The target was a bacterial carrier domain-containing protein, possibly a single domain of it.

Target sequence: MEEQIKGVVLTVIKKIAPEANLDHLKPNKSFRDQFDFDSIDFLNFALALQEKFAVKIPENDYPKLATLDGCIEYLKSKISAEVSARLLR

Starting binder sequence: MRELIRRVQRAFPRSPKNRRPREELIEELKELVRAVRERLRGSPGDEELREILQMLAALAYYGSPDRAFTEREREILADVLREFERLV

Co-folded model of the target and the binder:
């Protein structure tokens, strides 16, 4: 699951910022600190993740998505919570 | 609400020579995000207001106190503030 999440996240980043060198991406640093990725790019990224993973990402959670590690952790938790909610019915 | 919008507009001069501290701007943007979220709670189906909330949140939370907003970010913020002012 974690590797699949990472793969989708990197694919979305590459689509939005095709000039980004993801080979040397530092997973615990903000994307904006590593390549040209402004707040508009970030919004498009967050909306794309919401669509790709079929989850809701409230704007209060946007700070959690600023790094690769943050994205993986958030999406793992969000996907697990949605599955658990269905099972608890 | 209009007073909060005007404070943010004053903190975001169109000139590239921004003289306001960036931390102050980010905190005012966060205050505006909270105000828009509150208004959306009363009108949860308002897609326009939701889009405004998402854009403001991206600007406020992805912005860094030690990094200038790009020209694109400044133009988008100005447009979003103008649109929000129309709605209030």
């Amino acid at each position: 699951m974690e590797e699949q999440i990472k793969g989708v996240v990197l694919t979305v980043i590459k689509k939005i910022a095709p000039e980004a060198n993801l080979d040397h991406l530092k997973p615990n640093k903000s994307f904006r600190d590593q390549f040209d990725f402004d707040s508009i790019d970030f919004l498009n990224f967050a909306l794309a993740l919401q669509e790709k993973f079929a989850v809701k990402i409230p704007e209060n959670d946007y700070p959690k998505l600023a790094t690769l590690d943050g994205c993986i952790e958030y999406l793992k938790s969000k996907i697990s919570a949605e599955v658990s909610a269905r099972l608890l019915r | 609400m209009r007073e909060l919008i005007r404070r943010v507009q004053r903190a975001f001069p169109r000139s590239p020579k921004n003289r306001r501290p960036r931390e102050e701007l980010i905190e005012e943007l966060k205050e505006l995000v909270r105000a828009v979220r509150e208004r959306l709670r009363g009108s949860p189906g308002d897609e326009e207001l939701r889009e405004i909330l998402q854009m403001l949140a991206a600007l406020a939370y992805y912005g860094s106190p030690d990094r200038a907003f790009t020209e694109r970010e400044r133009e988008i913020l100005a447009d979003v503030l103008r649109e929000f002012e129309r709605l209030v």

All structures were computed, and each effect came from comparing predicted complexes rather than from measurement.

The complex with the binder bearing A58M+R67Q was likely far looser than with the starting parent sequence, and the mutant could not be placed reliably. Binder Ala58, in helix 3, had rested on target Leu43, while the binder's loop residue Arg67 had formed a salt bridge with target Asp33. Crowding by methionine or loss of the charge could have been responsible.

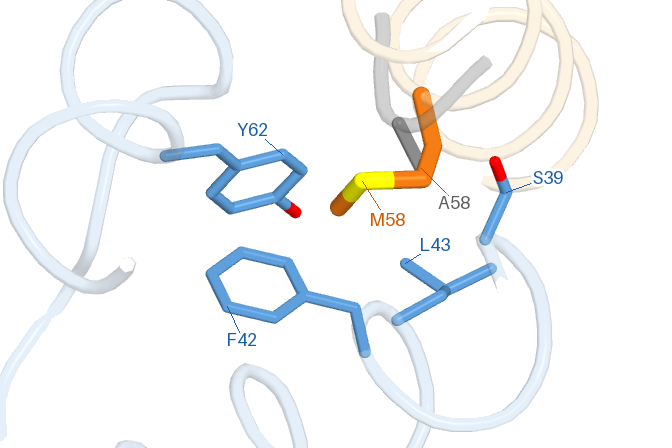
A58M near target Ser39, Phe42, Leu43 and Tyr62, with the old side chain gray, the new one orange and target residues blue. Each close-up shows one of several predicted models, with close polar atoms joined by dashes; some don't hold up in repeat predictions, and the text doesn't count them.

The Q54Y+L59T change seemed to do nothing to predicted binding and was not kept. Binder Tyr54 packed against target Leu43, Leu47 and Glu59, where glutamine had only grazed the surface, but binder Thr59 nearly lost leucine's contact with target Ser39. The two effects may have cancelled.

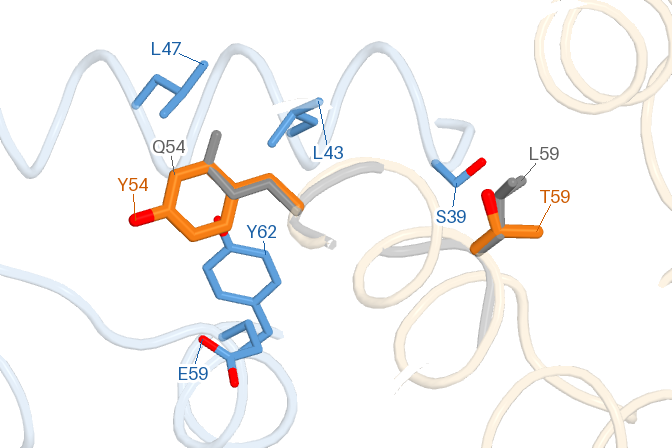
Q54Y+L59T beside target Ser39, Leu43, Leu47, Glu59 and Tyr62.

The L59H+D79E mutant's predicted affinity increased, and it became the parent sequence. Binder His59 lay against target Ser39 as leucine had, and binder position 79, in helix 4, had no lasting target contact before or after. The contacts did not explain the gain.

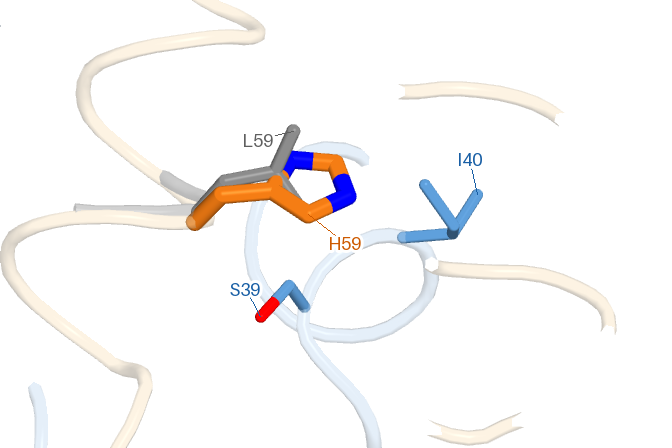
L59H beside target Ser39 and Ile40.

The takeaway for T70F+E73K was that predicted binding deteriorated sharply, leaving no dependable pose. Binder Thr70, in a loop, had hydrogen-bonded to target Asp38. Binder Glu73, in helix 4, had paired with target Arg32 and hydrogen-bonded to both the backbone and side chain of target Ser39. Phenylalanine lacked threonine's hydroxyl, and lysine probably repelled the arginine.

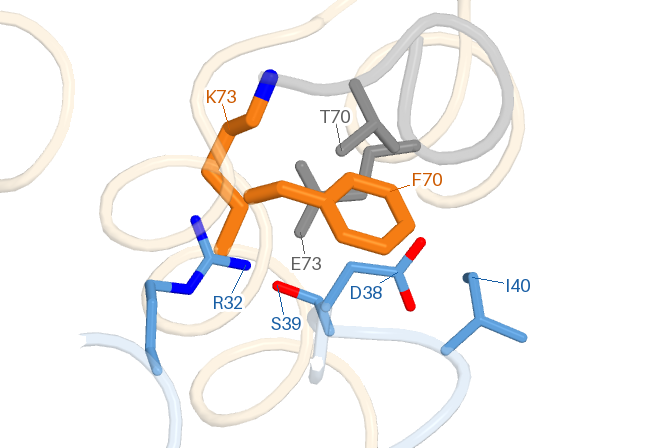
T70F+E73K laid onto the earlier design's pose, with target Arg32, Asp38, Ser39 and Ile40.

With L53K+H59S, the complex was likely much looser than with the parent sequence, and its arrangement was uncertain. Binder Leu53 and His59, both in helix 3, had leaned on target Glu59 and Ser39, respectively. A flexible lysine and a small serine may have supplied less of that packing.

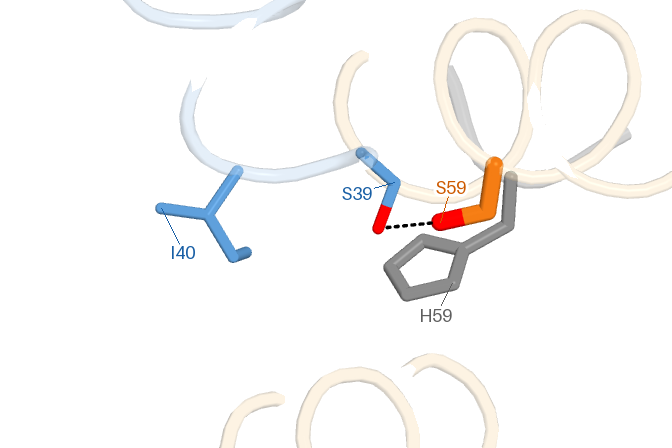
H59S near target Ser39 and Ile40.

The R37K+R72K change seemed to hurt modelled binding badly, although both charges were preserved. Binder Lys37, in helix 2, kept the hydrogen bond to target Asn60 but lost the salt bridge to target Glu59. Binder Lys72 only brushed target Asp38, whereas arginine had bridged target Asp38 and Asp41 and touched Ile40. Arginine's reach and broad, forked tip probably mattered at one or both sites.

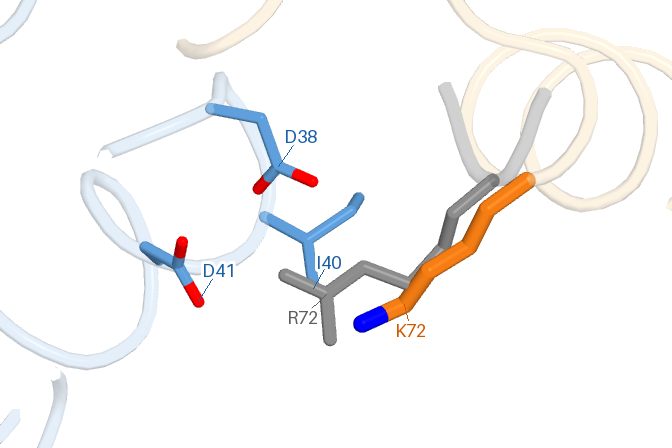
R72K with target Asp38, Ile40 and Asp41.

The A57F+Y62Q mutant's computed affinity decreased greatly, and no clear binding mode emerged. Binder Tyr62 had nestled among target Arg32, Phe37, Asp38, Ser39, Phe42 and Ala66, hydrogen-bonding to the backbone of the first two. Binder Ala57 had sat against target Glu59 and the target's own Tyr62. Removing a well-enclosed ring, or forcing one into alanine's space, could each have spoiled the fit.

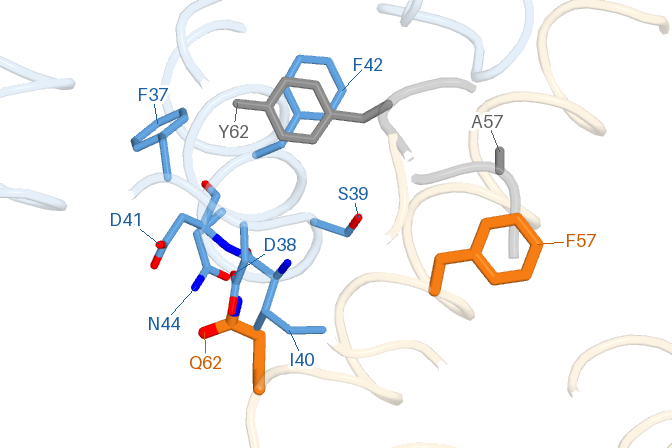
A57F+Y62Q laid onto the earlier design's pose, with target Phe37 through Phe42 and Asn44.

For R67W+E73D, the upshot was a steep fall in expected binding, with no reliable placement. Tryptophan could not reproduce the salt bridge from binder Arg67 to target Asp33, and the shorter acid at binder position 73 may have reached target Ser39 less well.

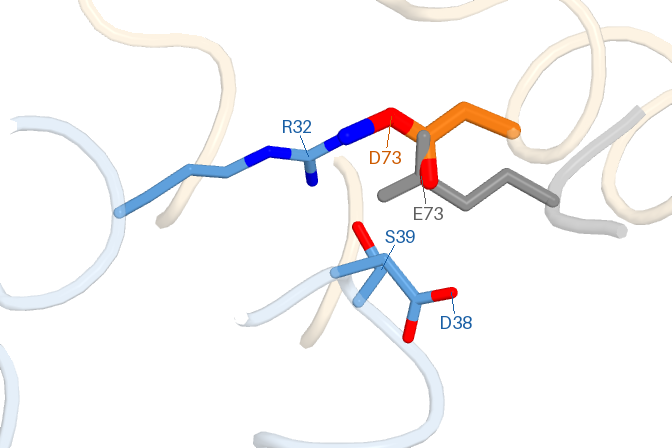
E73D near target Arg32, Asp38 and Ser39.

The complex bearing Y61F+E73D was likely far looser than that of the parent sequence. Binder Phe61 still lay on target Pro63, as tyrosine had. Binder Asp73 retained the salt bridge to target Arg32 and the bond to the backbone of target Ser39, but lost the bond to that serine's side chain. This pointed to the shortened acid, though neither swap was tested alone.

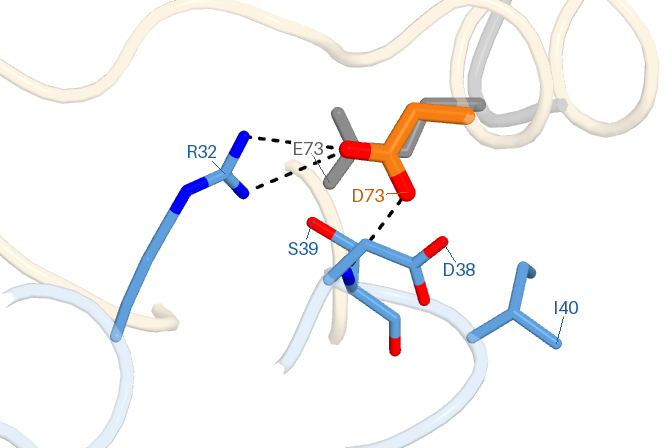
E73D with target Arg32, Asp38, Ser39 and Ile40.

The R37A+A57L change appeared to harm predicted binding severely and left the pose unresolved. Alanine at binder position 37 had no way to maintain arginine's polar links to target Glu59 and Asn60. Leucine may also have been too large where binder Ala57 had met target Glu59 and Tyr62.

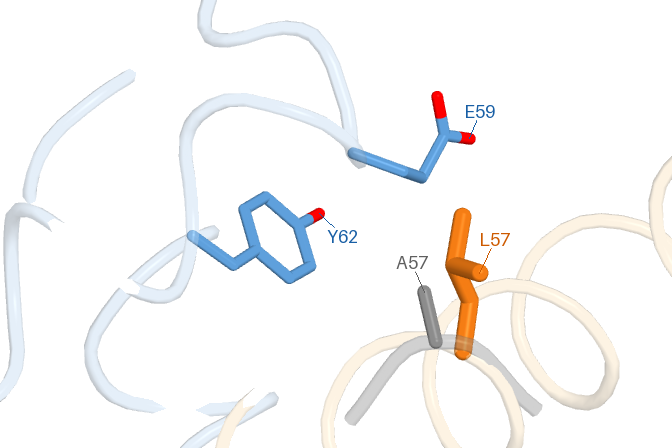
A57L beside target Glu59 and Tyr62.

The A58I+Y61H mutant's modelled affinity dropped steeply. Binder Ile58 reached target Phe42, Leu43 and Tyr62 in addition to Ser39, and binder His61 stayed on target Pro63. However, binder Ala57, His59 and Tyr62 lost their respective contacts with target Tyr62, Ser39 and Ala66. The branched isoleucine may have wedged helix 3 away from the surface.

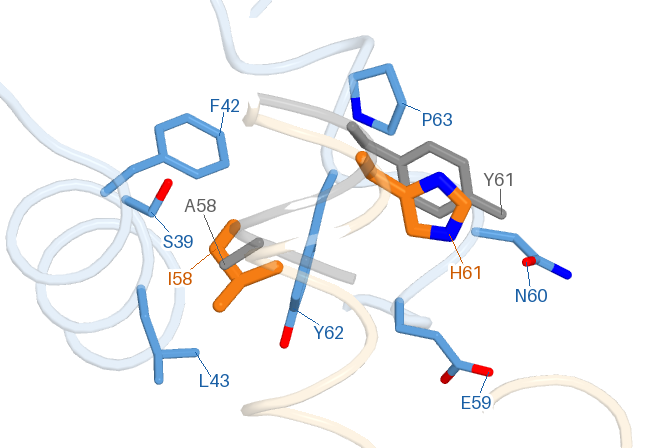
A58I+Y61H with target Ser39, Phe42, Leu43, Glu59, Asn60, Tyr62 and Pro63.

The takeaway for E28A+I76V was that predicted binding improved, and both swaps entered the parent sequence. Binder Val76 kept isoleucine's hydrophobic contact with target Ile40, which binder Glu73 now touched as well. The smaller valine perhaps let helix 4 settle closer. Binder position 28, in helix 2, had no stable target contact in either form, though an indirect contribution remained possible.

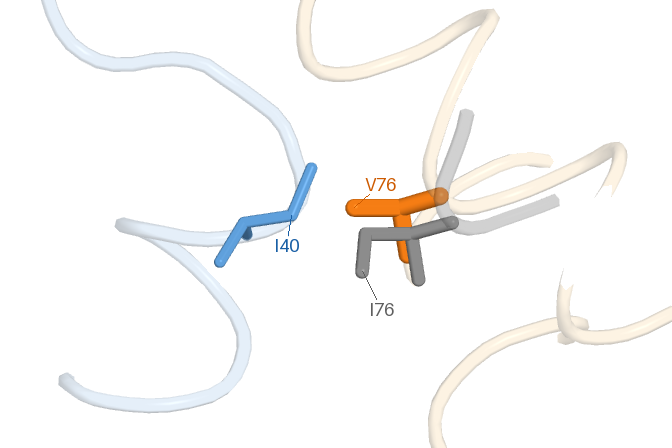
I76V beside target Ile40.

The binder carrying R37S+Y62D likely formed a much looser complex than the parent sequence did. Binder Ser37 lost the salt bridge to target Glu59 and scarcely reached Asn60. Binder Asp62 gained a salt bridge with target Arg32 but gave up the ring's backbone hydrogen bonds and its packing on target Phe37, Phe42 and their neighbors. The new charge pair apparently could not make up for these losses.

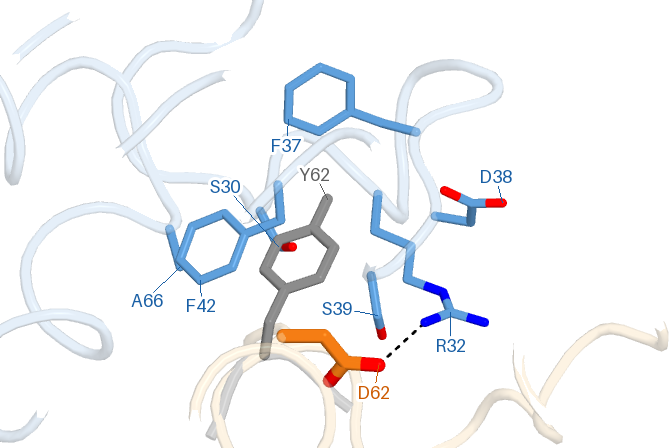
Y62D among target Ser30, Arg32, Phe37, Asp38, Ser39, Phe42 and Ala66.

The Y62F+F84L change seemed to help computed binding and was carried forward. Binder Phe62 lost tyrosine's hydrogen bonds to the target backbone but stayed against target Arg32, Phe37, Asp38, Phe42 and Ala66, and its own backbone bonded to that arginine. The ring therefore appeared to matter more than the hydroxyl. Binder position 84, in helix 4, made no persistent target contact before or after, and the source of the gain was unclear.

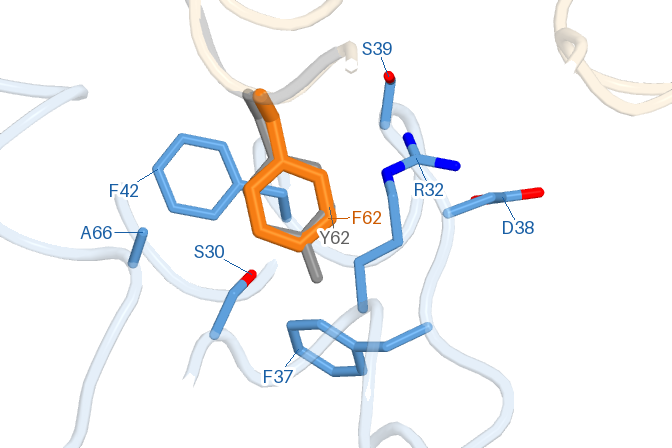
Y62F among target Ser30, Arg32, Phe37, Asp38, Ser39, Phe42 and Ala66.

The R37E+L53K mutant's predicted affinity decreased. Binder Glu37 lost arginine's salt bridge to target Glu59 and only skimmed Asn60, while binder Lys53 kept leucine's packing on target Glu59 and added a salt bridge to it. The lysine may have partly compensated for the charge reversal.

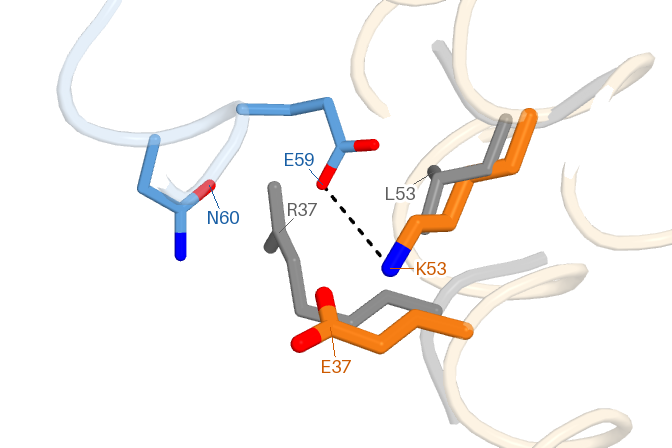
R37E+L53K beside target Glu59 and Asn60.

For L4R+F62Y, the upshot was that expected binding held about steady, so the parent sequence stayed. The restored binder Tyr62 again bonded to the backbone of target Arg32 and Phe37, while binder position 4, in helix 1, had no regular target contact with either residue. Unless L4R masked a difference, the two rings were roughly interchangeable, hinting that F84L had contributed to the earlier gain.

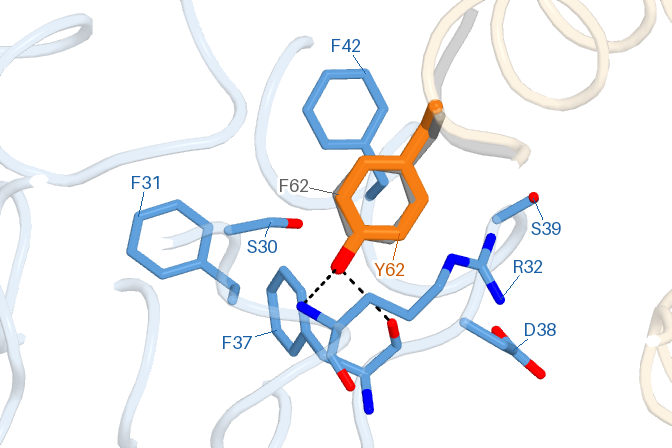
F62Y with target Ser30, Phe31, Arg32, Phe37, Asp38, Ser39 and Phe42.

The complex with A58L+F69L was likely far looser than with the parent sequence. Binder Leu58 pressed on target Phe42, Leu43 and Tyr62, where alanine had touched Ser39 and Leu43. Meanwhile, binder Ala57, His59 and Phe62 lost packing on target Tyr62, Ser39 and Arg32, respectively. As with isoleucine, extra bulk seemed to displace the neighbors, although the F69L swap in the binder's loop also removed a faint contact with target Ser39.

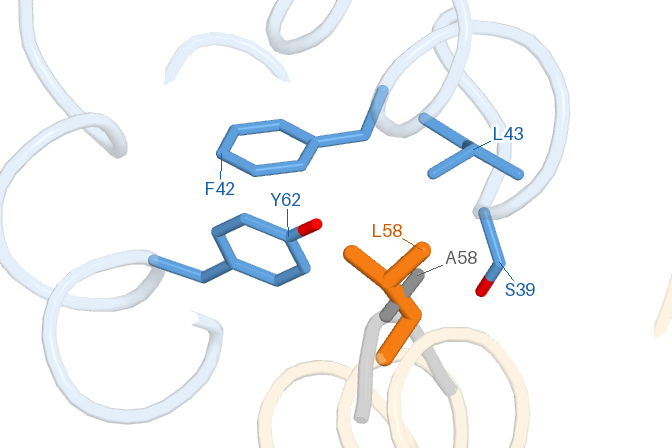
A58L near target Ser39, Phe42, Leu43 and Tyr62.

The best design carried E28A+L59H+Y62F+I76V+D79E+F84L. It had a confidently modelled interface and was predicted to bind far better than the starting binder.

Final binder sequence: MRELIRRVQRAFPRSPKNRRPREELIEALKELVRAVRERLRGSPGDEELREILQMLAAHAYFGSPDRAFTEREREVLAEVLRELERLV

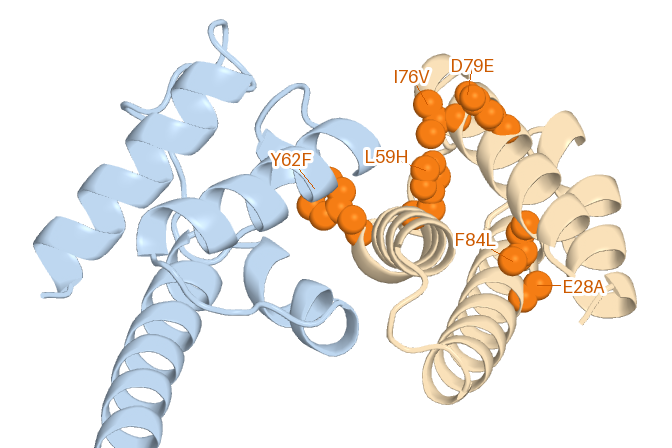
The whole final complex, with the target pale blue, the binder pale orange and side chains that differ from the start as orange spheres.

Overall, the predictions favored a binder with an aromatic ring, phenylalanine or tyrosine, at position 62, seated against target Arg32, Phe37 and Phe42. Elsewhere on binder helix 3, they favored small alanines at 57 and 58, with Leu53, His59 and Tyr61 resting on target Glu59, Ser39 and Pro63, respectively. A compact hydrophobic residue such as valine at binder position 76 suited target Ile40.

Around this core, the preferred side chains were long and charged: binder Arg37 for target Glu59 and Asn60, binder Arg67 for target Asp33, binder Arg72 for target Asp38 and Asp41, and binder Glu73 for target Arg32 and Ser39. Because the swaps came in pairs, each preference remained an inference. The predictions argued against adding bulk at binder positions 57 or 58, removing the ring at 62, and shortening, neutralizing or reversing those charged residues, even through swaps as mild as arginine to lysine or glutamate to aspartate.